# Fitting a nanobody to a basic patch on enoyl-CoA hydratase

Arginine and lysine pose a double problem for a binder: their charged tips need water or polar partners, while their long stems offer surface for packing. This site on an enoyl-CoA hydratase from leotiomyceta set a loop rich in these residues beside acidic and hydrophobic groups, so a nanobody had to accommodate several kinds of chemistry at once.

Target sequence: MSLQTAEQPNLIVSTTDDGIAILEMNRPRKRNALSQAFIDELTAALRHIDRTPTTFAVILTSSGPFSAGADLTELGALTTAEATRVGWLKDLDDAFSSFRKPILAAVRGFALGGGFELALMCDMIYASADARFGFPEITLGTLPGAGGTQRLTKTIGKQKAMELILTGTTTSATEMERLGVVNRVASSEEDVLEVAKTVARSIASFSAPAIGLAKQAVLAAETTTLKAGLEIERALYYSSFSLEDCREGVTAFKEKRKANVQHR

Starting nanobody: QVQLVESGGGMVQPGGSLRLSCAASGFDVRFYFMSWVRRAPGKGPEWVSDIIGIGDVIWYADSVKGRFTISRDNAKNTLYLQMNSLKPEDTALYYCARIDIFDPDGDIHWGQGTQVTVSS

Here is the predicted structure of the unmutated complex.
């Protein structure tokens, strides 16, 4: 994959004919390190896509490696008080947490530090066979600051997360698949972007409002006790009954035919 | 002062091999992202391979995967690129680069390059 020599946008946004938005991180010369300017572009794109009725899913991918991490020169210029006041990294987390449509990461090369955290903010992660993942922040005397200590631990458990974060070592895509972080590793003959597109298209074939309710229900498990989460699930489940797609889905099932999804 | 000096280029027939070297001074190669980048005639720079100095992360462009091997010798502060099964499309000026990912607005430090020409 070629490095860019002419002035190019930092984030390339495109949409397939069937409503899959592709967000391609495009600073491969700097290994897609996350500056505030780049974070602003990404959050603006997500905000726009969330409101676009003909876009059903998002794939976040890259030219070159997925991302080498956050821009620490901004960290060196910040005190604890100033970082708290401006909410550094919080804008990125808020944009992903509030996003109502499915986001899939298609990871090639490596996802390190803030780059791994960015992948963990996505709903699903697909990786090329040679991709590497890790949190090297401890080697710089700091820790993952955009949710890595939380999302990784909730996914793989304390003991494995502690080892990865405290040693700063990297892990293969295959091991991350075994640990449940990576949904599927693309074979050496597959393009990871095309693997992610296949999944995204399957999701986009279903009722968009139903997909949104299901995503909200899954995410509620991260922030509630089981009892509270079950109450939220119940409310979302009942609200799905008013969807036209729900009524059509039930009718089509009874009539042994394919449902006509209208995304309503 | 940071210096990178590439060597080992030359003319070779298709299917041949070359080993490029990059002697680094003014910093320790173990602690930086080190890279090989090439520029073919009429094209912009193309990334070839990375080695991350404190870990064992090595990554290759698809066009060279399986044919090229990046390595380093810490005692000599030197980066290497072993190029096997060379093709005419590998003809390029090959640069060694130090990339500071923690300063995305900062300069990439480059060597002067070493020419590789693959032709019959």
């Amino acid at each position: 994959m070629s490095l860019q020599t002419a002035e190019q946008p930092n984030l390339i946004v495109s949409t397939t004919d069937d409503g899959i938005a592709i967000l391609e991180m495009n600073r491969p010369r700097k290994r897609n390190a996350l500056s505030q300017a780049f974070i602003d572009e990404l959050t603006a794109a997500l905000r726009h896509i969330d409101r676009t009725p003909t876009t059903f899913a998002v794939i976040l991918t890259s030219s070159g490696p997925f991302s080498a991490g956050a821009d620490l020169t901004e960290l060196g210029a910040l005190t604890t008080a100033e970082a708290t006041r401006v909410g550094w990294l919080k804008d990125l987390d808020d944009a992903f947490s509030s996003f109502r449509k499915p986001i899939l990461a298609a990871v090639r090369g490596f996802a390190l530090g803030g780059g791994f955290e960015l992948a963990l903010m996505c709903d699903m992660i697909y990786a090329s066979a040679d991709a590497r993942f890790g949190f090297p922040e401890i080697t710089l005397g700091t820790l993952p600051g955009a949710g890595g200590t939380q999302r990784l631990t909730k996914t793989i458990g304390k003991q494995k997360a502690m080892e990865l974060i405290l040693t700063g070592t990297t892990t293969s895509a295959t091991e991350m698949e075994r640990l449940g972080v990576v949904n599927r590793v693309a074979s050496s003959e597959e393009d990871v972007l095309e693997v992610a597109k296949t999944v995204a298209r399957s999701i986009a074939s279903f009722s968009a409002p139903a997909i949104g309710l299901a995503k909200q229900a899954v995410l509620a498990a991260e922030t509630t006790t089981l009892k509270a989460g079950l109450e939220i699930e119940r409310a979302l489940y009942y609200s799905s009954f008013s969807l036209e797609d729900c009524r059509e889905g039930v009718t089509a099932f009874k009539e042994k035919r394919k449902a006509n999804v209208q995304h309503r | 002062q940071v210096q990178l000096v590439e060597s080992g280029g030359g003319m070779v027939q298709p299917g041949g091999s070359l080993r490029l070297s990059c002697a680094a001074s003014g910093f320790d190669v173990r602690f930086y992202f080190m890279s090989w980048v090439r520029r073919a005639p009429g094209k912009g720079p193309e990334w070839v391979s990375d080695i991350i100095g404190i870990g064992d992360v090595i990554w290759y462009a698809d066009s060279v995967k399986g044919r090229f091997t990046i390595s380093r010798d810490n005692a000599k502060n030197t980066l290497y690129l072993q190029m096997n099964s060379l093709k005419p499309e590998d003809t390029a000026l090959y640069y060694c680069a130090r990339i500071d990912i923690f300063d995305p607005d900062g300069d990439i430090h480059w060597g002067q390059g070493t020419q590789v020409t693959v032709s019959s």

All structures and outcomes described here were computed, and none was measured in an experiment. Nanobody residues are numbered sequentially, without an antibody numbering scheme.

In the starting model, the binder's Phe33, Ser35 and Asp50 gathered around target Arg31. Binder Val57 and Trp59 lay against target Phe110, the third complementarity-determining region (CDR3) ran past target Arg27, Lys30 and Leu72, and the framework met target Leu3.

## 1. Positions 50 and 103

Mutating the binder's aspartate 50 to phenylalanine and aspartate 103 to valine reduced predicted binding. Asp50 in CDR2 had formed a salt bridge with target Arg31, and Asp103 in CDR3 a backbone hydrogen bond with target Lys30. The candidate could not be placed reliably, so its contacts were unknown. Removing the arginine's charged partner was a plausible cause, though the two mutations were not separated. The starting design was retained.

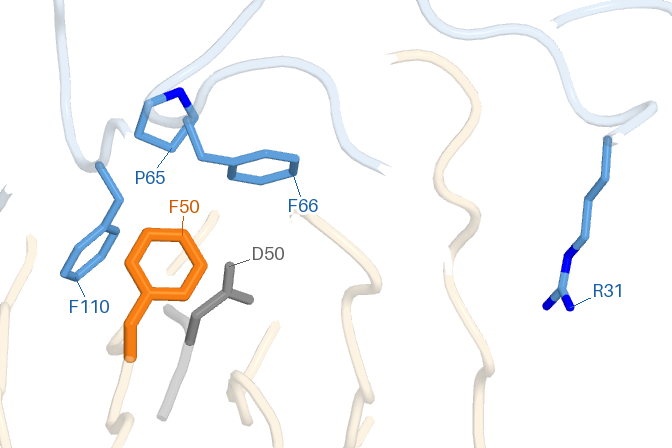
Aspartate 50 to phenylalanine, with the old side chain in gray, the new one in orange, and target Arg31, Pro65, Phe66 and Phe110 in blue. Each close-up shows one of several predicted models, with close polar atoms joined by dashes; the text counts only contacts that most of the models share.

## 2. Positions 102, 103 and 108

With phenylalanine 102 to asparagine, aspartate 103 to tryptophan and isoleucine 108 to aspartate, all in CDR3, predicted affinity increased. Phe102 had rested on target Leu72, whereas Asn102 lay against target Asp71 and Glu74 and made a backbone hydrogen bond to Lys30. Trp103 spread its ring over target Arg27, Ser35 and Phe38. Asp108 replaced simple packing on target Arg29 with salt bridges to Arg29 and Lys30.

Both the broad aromatic surface and the well-placed charge could have helped, but their shares were unresolved. This became the best design so far.

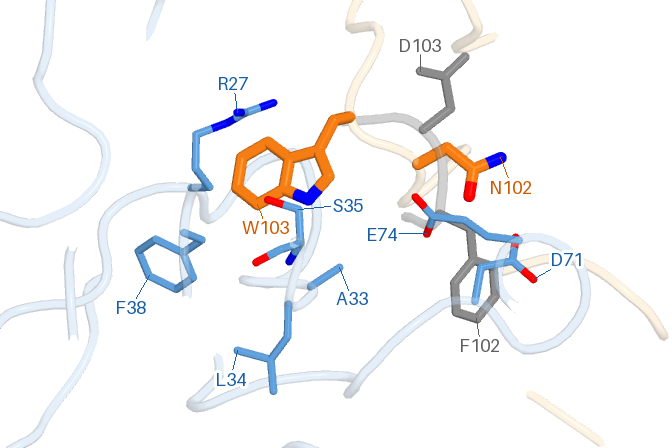
Phenylalanine 102 to asparagine and aspartate 103 to tryptophan near target Arg27, Ser35, Phe38, Asp71 and Glu74, with the old binder overlaid on the new pose.

## 3. Positions 103 and 104

Changing tryptophan 103 to aspartate and proline 104 to aspartate left predicted binding essentially unchanged. Binder position 103 gave up its aromatic packing for a backbone hydrogen bond to target Lys30. Asp104 formed a salt bridge with target Arg27 but also approached the negative charge of target Asp71. Elsewhere, binder Asp56 gained a hydrogen bond to target Thr170. The new polar contacts may have offset the missing ring, and neither mutation was kept.

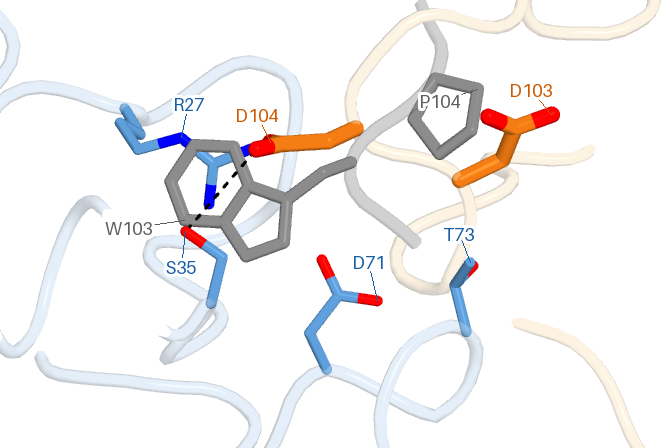
Tryptophan 103 to aspartate and proline 104 to aspartate beside target Arg27, Ser35, Asp71 and Thr73, with the old binder superposed on the new pose.

## 4. Positions 59 and 99

The pairing of tryptophan 59 to asparagine with isoleucine 99 to glutamate decreased predicted affinity sharply. Trp59 in CDR2 had covered target Met1, Gly64, Pro65 and Gly109 and hydrogen-bonded to Asp130, while Ile99 in CDR3 had leaned on target Arg31. No dependable pose emerged for the candidate. Glycine and proline offer surfaces that suit a flat ring, so lost packing was a reasonable explanation, although either mutation could have been responsible. Both were discarded.

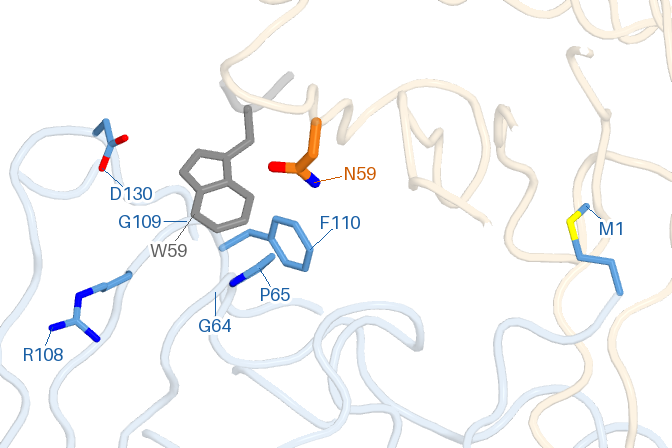
Tryptophan 59 to asparagine among target Met1, Gly64, Pro65, Gly109, Phe110 and Asp130.

## 5. Positions 50 and 108

When aspartate 50 to threonine was combined with aspartate 108 to tyrosine, predicted binding was greatly reduced. These binder carboxylates had paired with the target's basic loop, Asp50 with Arg31 and Asp108 with Arg29 and Lys30. The new complex was too uncertain to interpret. Hydroxyl groups can form hydrogen bonds but cannot balance a charge, which suggested that at least one of the acids mattered. Candidate 2 remained the best design so far.

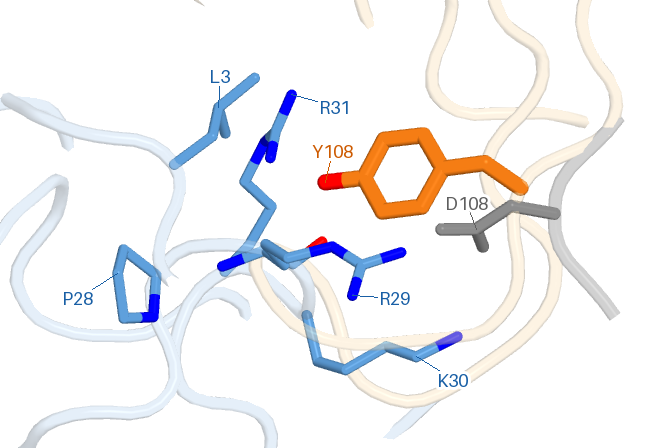
Aspartate 108 to tyrosine near target Leu3, Arg29, Lys30 and Arg31, with the candidate placed on the earlier design's pose.

## 6. Positions 100 and 101

After aspartate 100 to methionine and isoleucine 101 to leucine in CDR3, predicted affinity stayed about level. Met100 preserved the backbone hydrogen bond to target Lys30, removed a negative charge near target Asp71 and touched Glu74. Leu101 lost contact with target Arg31 and Ala33 but gained a backbone hydrogen bond to Glu74. Binder Trp59 also lost its hydrogen bond to target Asp130. Gains and losses apparently cancelled, and the candidate was set aside.

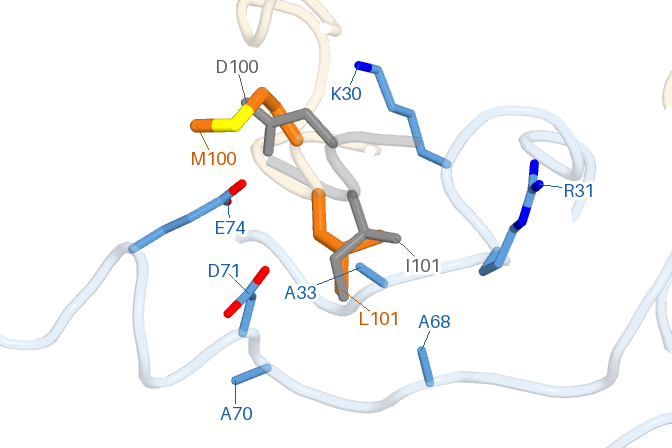
Isoleucine 101 to leucine and aspartate 100 to methionine with target Lys30, Arg31, Ala33, Asp71 and Glu74.

## 7. Positions 102, 103 and 105

This candidate carried asparagine 102 to threonine, tryptophan 103 to aspartate and aspartate 105 to proline, and its predicted affinity decreased. Binder Thr102 retained only the packing against target Asp71, and Asp103 merely grazed target Ser35 and Gln36. Pro105 touched target Lys30 but could not replace the salt bridge from Asp105 to target Arg27. Unlike candidate 3, it lost the ring without giving that arginine a new partner, which may explain the difference. The mutations were dropped.

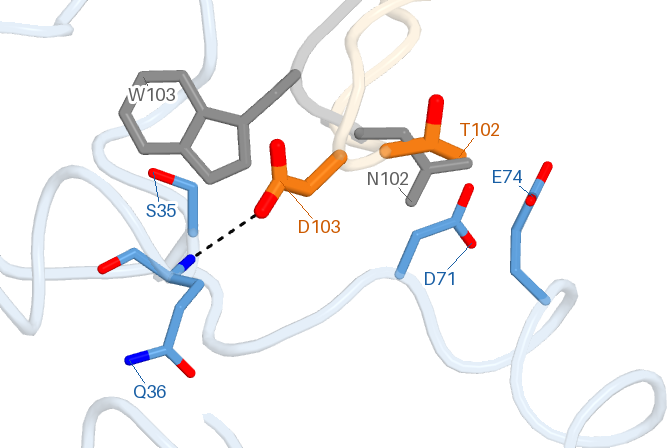
Tryptophan 103 to aspartate and asparagine 102 to threonine near target Ser35, Gln36, Asp71 and Glu74, with the old binder overlaid on the new pose.

## 8. Positions 53 and 55

In CDR2, glycine 53 to alanine and glycine 55 to leucine improved predicted binding. Neither glycine had engaged the target consistently, and Ala53 did not either. Leu55, however, reached target Pro136 and made a backbone hydrogen bond to Thr170. Nearby, binder Asp56 gained a salt bridge with target Arg132, while binder Val57 lost contact with target Leu112.

Leucine against a nonpolar proline ring was the more visible explanation, though replacing glycines might also have stiffened the loop. Both mutations were carried forward.

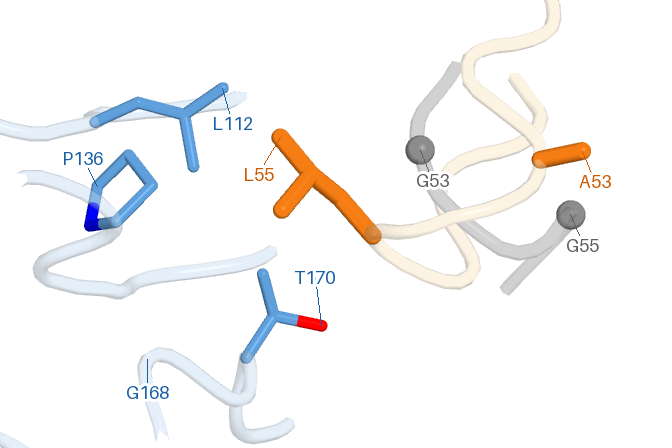
Glycine 55 to leucine and glycine 53 to alanine with target Leu112, Pro136, Gly168 and Thr170, the old binder superposed on the new pose.

## 9. Positions 59 and 101

Tryptophan 59 to tyrosine, together with isoleucine 101 to valine, made no appreciable difference to predicted binding. Binder Tyr59 still covered target Gly64, Pro65 and Gly109, though without the hydrogen bond to Asp130. Val101 touched target Ala68 where isoleucine had met Lys30 and Arg31. The pose shifted, and target Arg31 lost its hydrogen bond with binder Ser35 while gaining contact with binder Trp47. Another aromatic residue thus seemed acceptable at 59, but candidate 8 stayed in place.

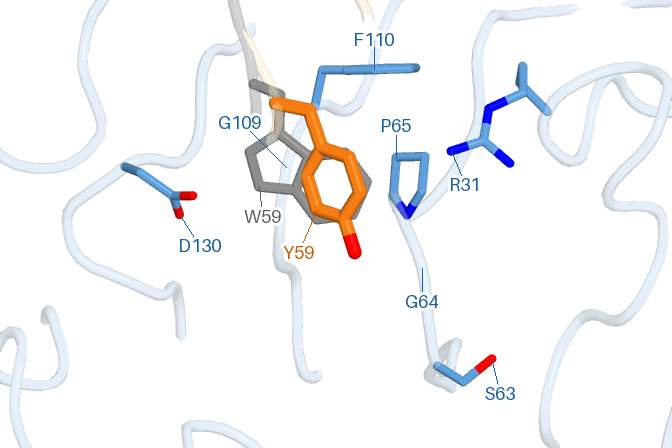
Tryptophan 59 to tyrosine beside target Gly64, Pro65, Gly109, Phe110 and Asp130.

## 10. Positions 30 and 54

With arginine 30 to tyrosine in CDR1 and isoleucine 54 to serine in CDR2, predicted affinity increased. Neither position held a lasting contact with the target before or after. The only gain was renewed packing between binder Trp103 and target Phe38, so the contacts offered no direct explanation for the mutations' effect. The candidate became the best design so far.

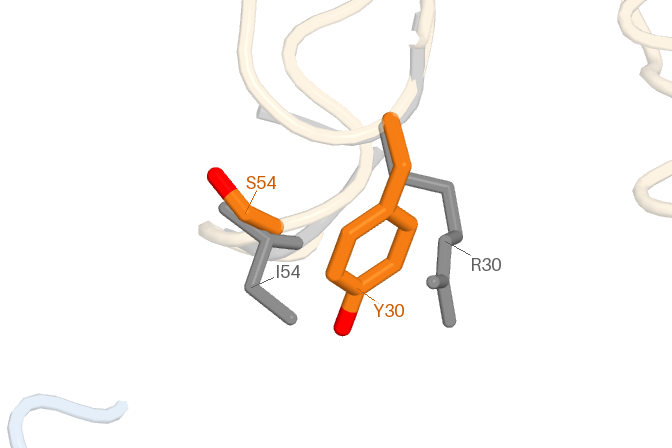
Isoleucine 54 to serine and arginine 30 to tyrosine, with no target residue near enough to be shown.

## 11. Positions 29 and 100

Mutating valine 29 to leucine and aspartate 100 to glutamate reduced predicted binding. Position 29 in CDR1 stayed out of the interface, and binder Glu100 kept the backbone hydrogen bond to target Lys30. The changes lay elsewhere: binder Trp103 lost its packing on target Arg27, and binder Trp59 its hydrogen bond to target Asp130, while framework Trp47 settled against target Arg29 and Arg31. The longer side chains may have disturbed the fit indirectly. Candidate 10 was retained.

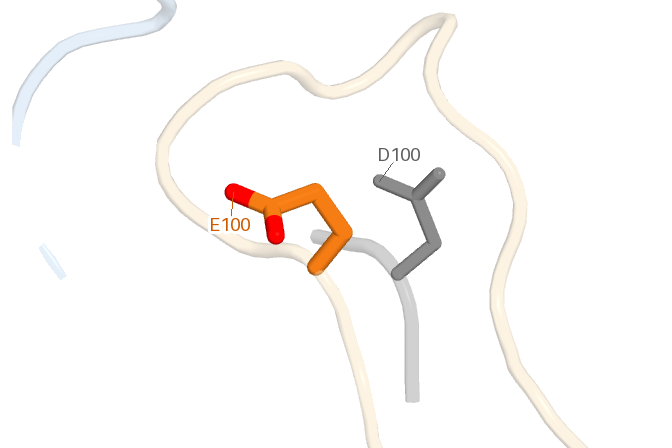
Aspartate 100 to glutamate, with no target residue within drawing range.

## 12. Positions 29, 100 and 104

Valine 29 to leucine and aspartate 100 to glutamate, joined by proline 104 to aspartate, improved predicted binding over the best design so far. Binder Leu29 again had no persistent contact, and Glu100 kept its backbone bond. Where Pro104 had only brushed target Lys30, Asp104 made a backbone hydrogen bond to it. Framework Trp47 and Tyr95 gained packing, while binder Trp59 and Ile101 lost some.

Only position 104 distinguished this candidate from candidate 11, so that mutation earned the credit in this background. Freeing the backbone from proline's ring, or adding an acid near the basic loop, may have helped, although the same mutation had brought no net gain when Trp103 was removed alongside it. All three mutations were kept.

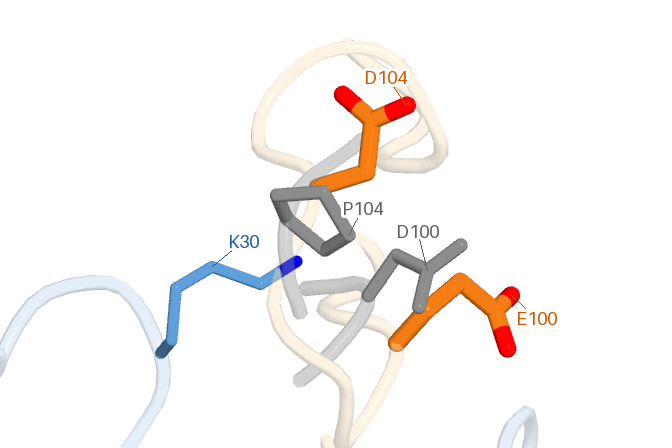
Aspartate 100 to glutamate and proline 104 to aspartate beside target Lys30.

## 13. Positions 101, 102 and 103

The combination of isoleucine 101 to leucine, asparagine 102 to threonine and tryptophan 103 to aspartate caused a large decrease in predicted affinity. Binder Leu101 preserved most of isoleucine's contacts, but Thr102 lost the hydrogen bonds to target Lys30 and Thr73. Trp103 had been nestled among target Asn10, Arg27, Ser35, Ala37 and Phe38. Asp103 covered much less of that surface, although it formed a salt bridge with Arg27 and a hydrogen bond to Ser35 on the target.

The added charge pair apparently could not make up for the combined losses at 102 and 103. The candidate was rejected.

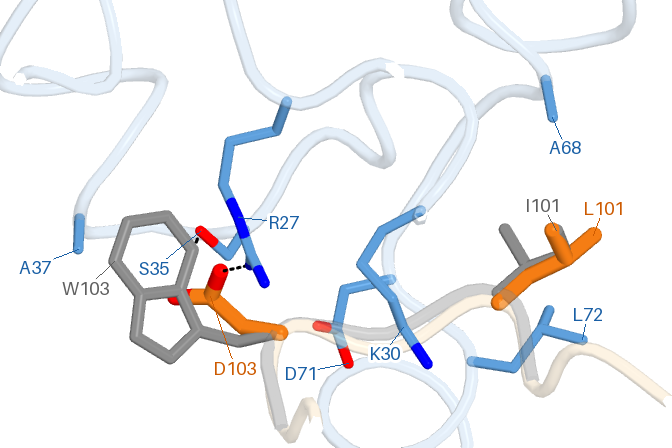
Isoleucine 101 to leucine and tryptophan 103 to aspartate among target Arg27, Ser35, Ala37, Ala68, Asp71 and Leu72.

## 14. Positions 55 and 105

After leucine 55 to aspartate and aspartate 105 to serine, predicted binding was strongly reduced. Binder Asp55 lost leucine's hold on target Pro136 and Thr170, as might be expected of a charged group facing a nonpolar ring. Ser105 only skimmed the basic loop, where Asp105 had formed salt bridges with target Arg27 and Arg29. Binder Asp104 also lost its bond to target Lys30. Either mutation could have dominated, and neither was kept.

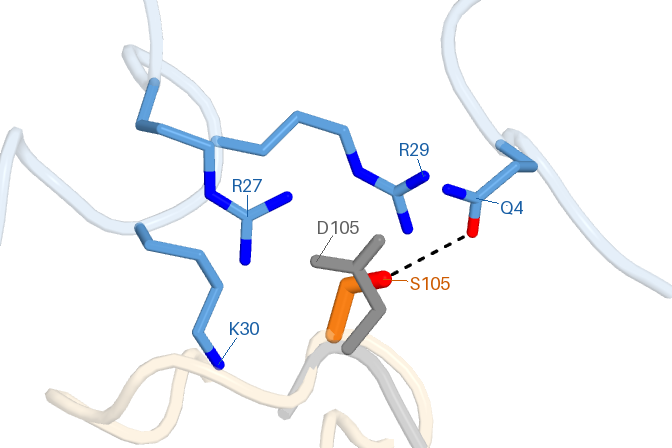
Aspartate 105 to serine near target Gln4, Arg27, Arg29 and Lys30.

## What the target asked of a binder

Candidate 12 was the best design overall, with a confidently modelled interface and predicted binding far better than at the start. It accumulated the mutations of candidates 2, 8, 10 and 12.

Final nanobody: QVQLVESGGGMVQPGGSLRLSCAASGFDLYFYFMSWVRRAPGKGPEWVSDIIASLDVIWYADSVKGRFTISRDNAKNTLYLQMNSLKPEDTALYYCARIEINWDDGDDHWGQGTQVTVSS

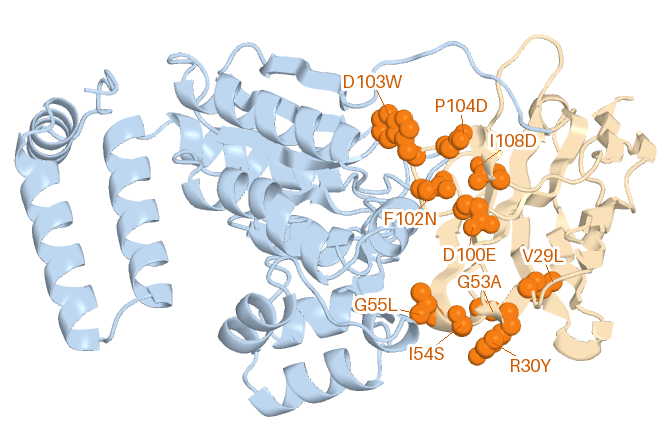
The final complex, with the target in pale blue, the binder in pale orange and the side chains that differ from the start as orange spheres.

The predictions favored acids facing the target's basic loop: binder Asp50 at Arg31, Asp105 at Arg27 and Arg29, and Asp108 at Lys30. Within CDR3 they also favored a hydrogen-bonding asparagine at 102, tryptophan at 103 against target Arg27 and Phe38, and, in the final background, aspartate over proline at 104. In CDR2 they favored leucine at 55 against target Pro136 and an aromatic ring at 59 over target Pro65 and Gly109.

The combinations to avoid were those that neutralized the acids at 50, 105 or 108, or put small polar residues at 55 or 59. Negative charge was no general remedy either, since candidates that traded Trp103 for aspartate at best broke even. Because mutations came in groups, most of these preferences remained inferences, but together they pointed to salt bridges along the basic loop, flanked by aromatic and aliphatic packing.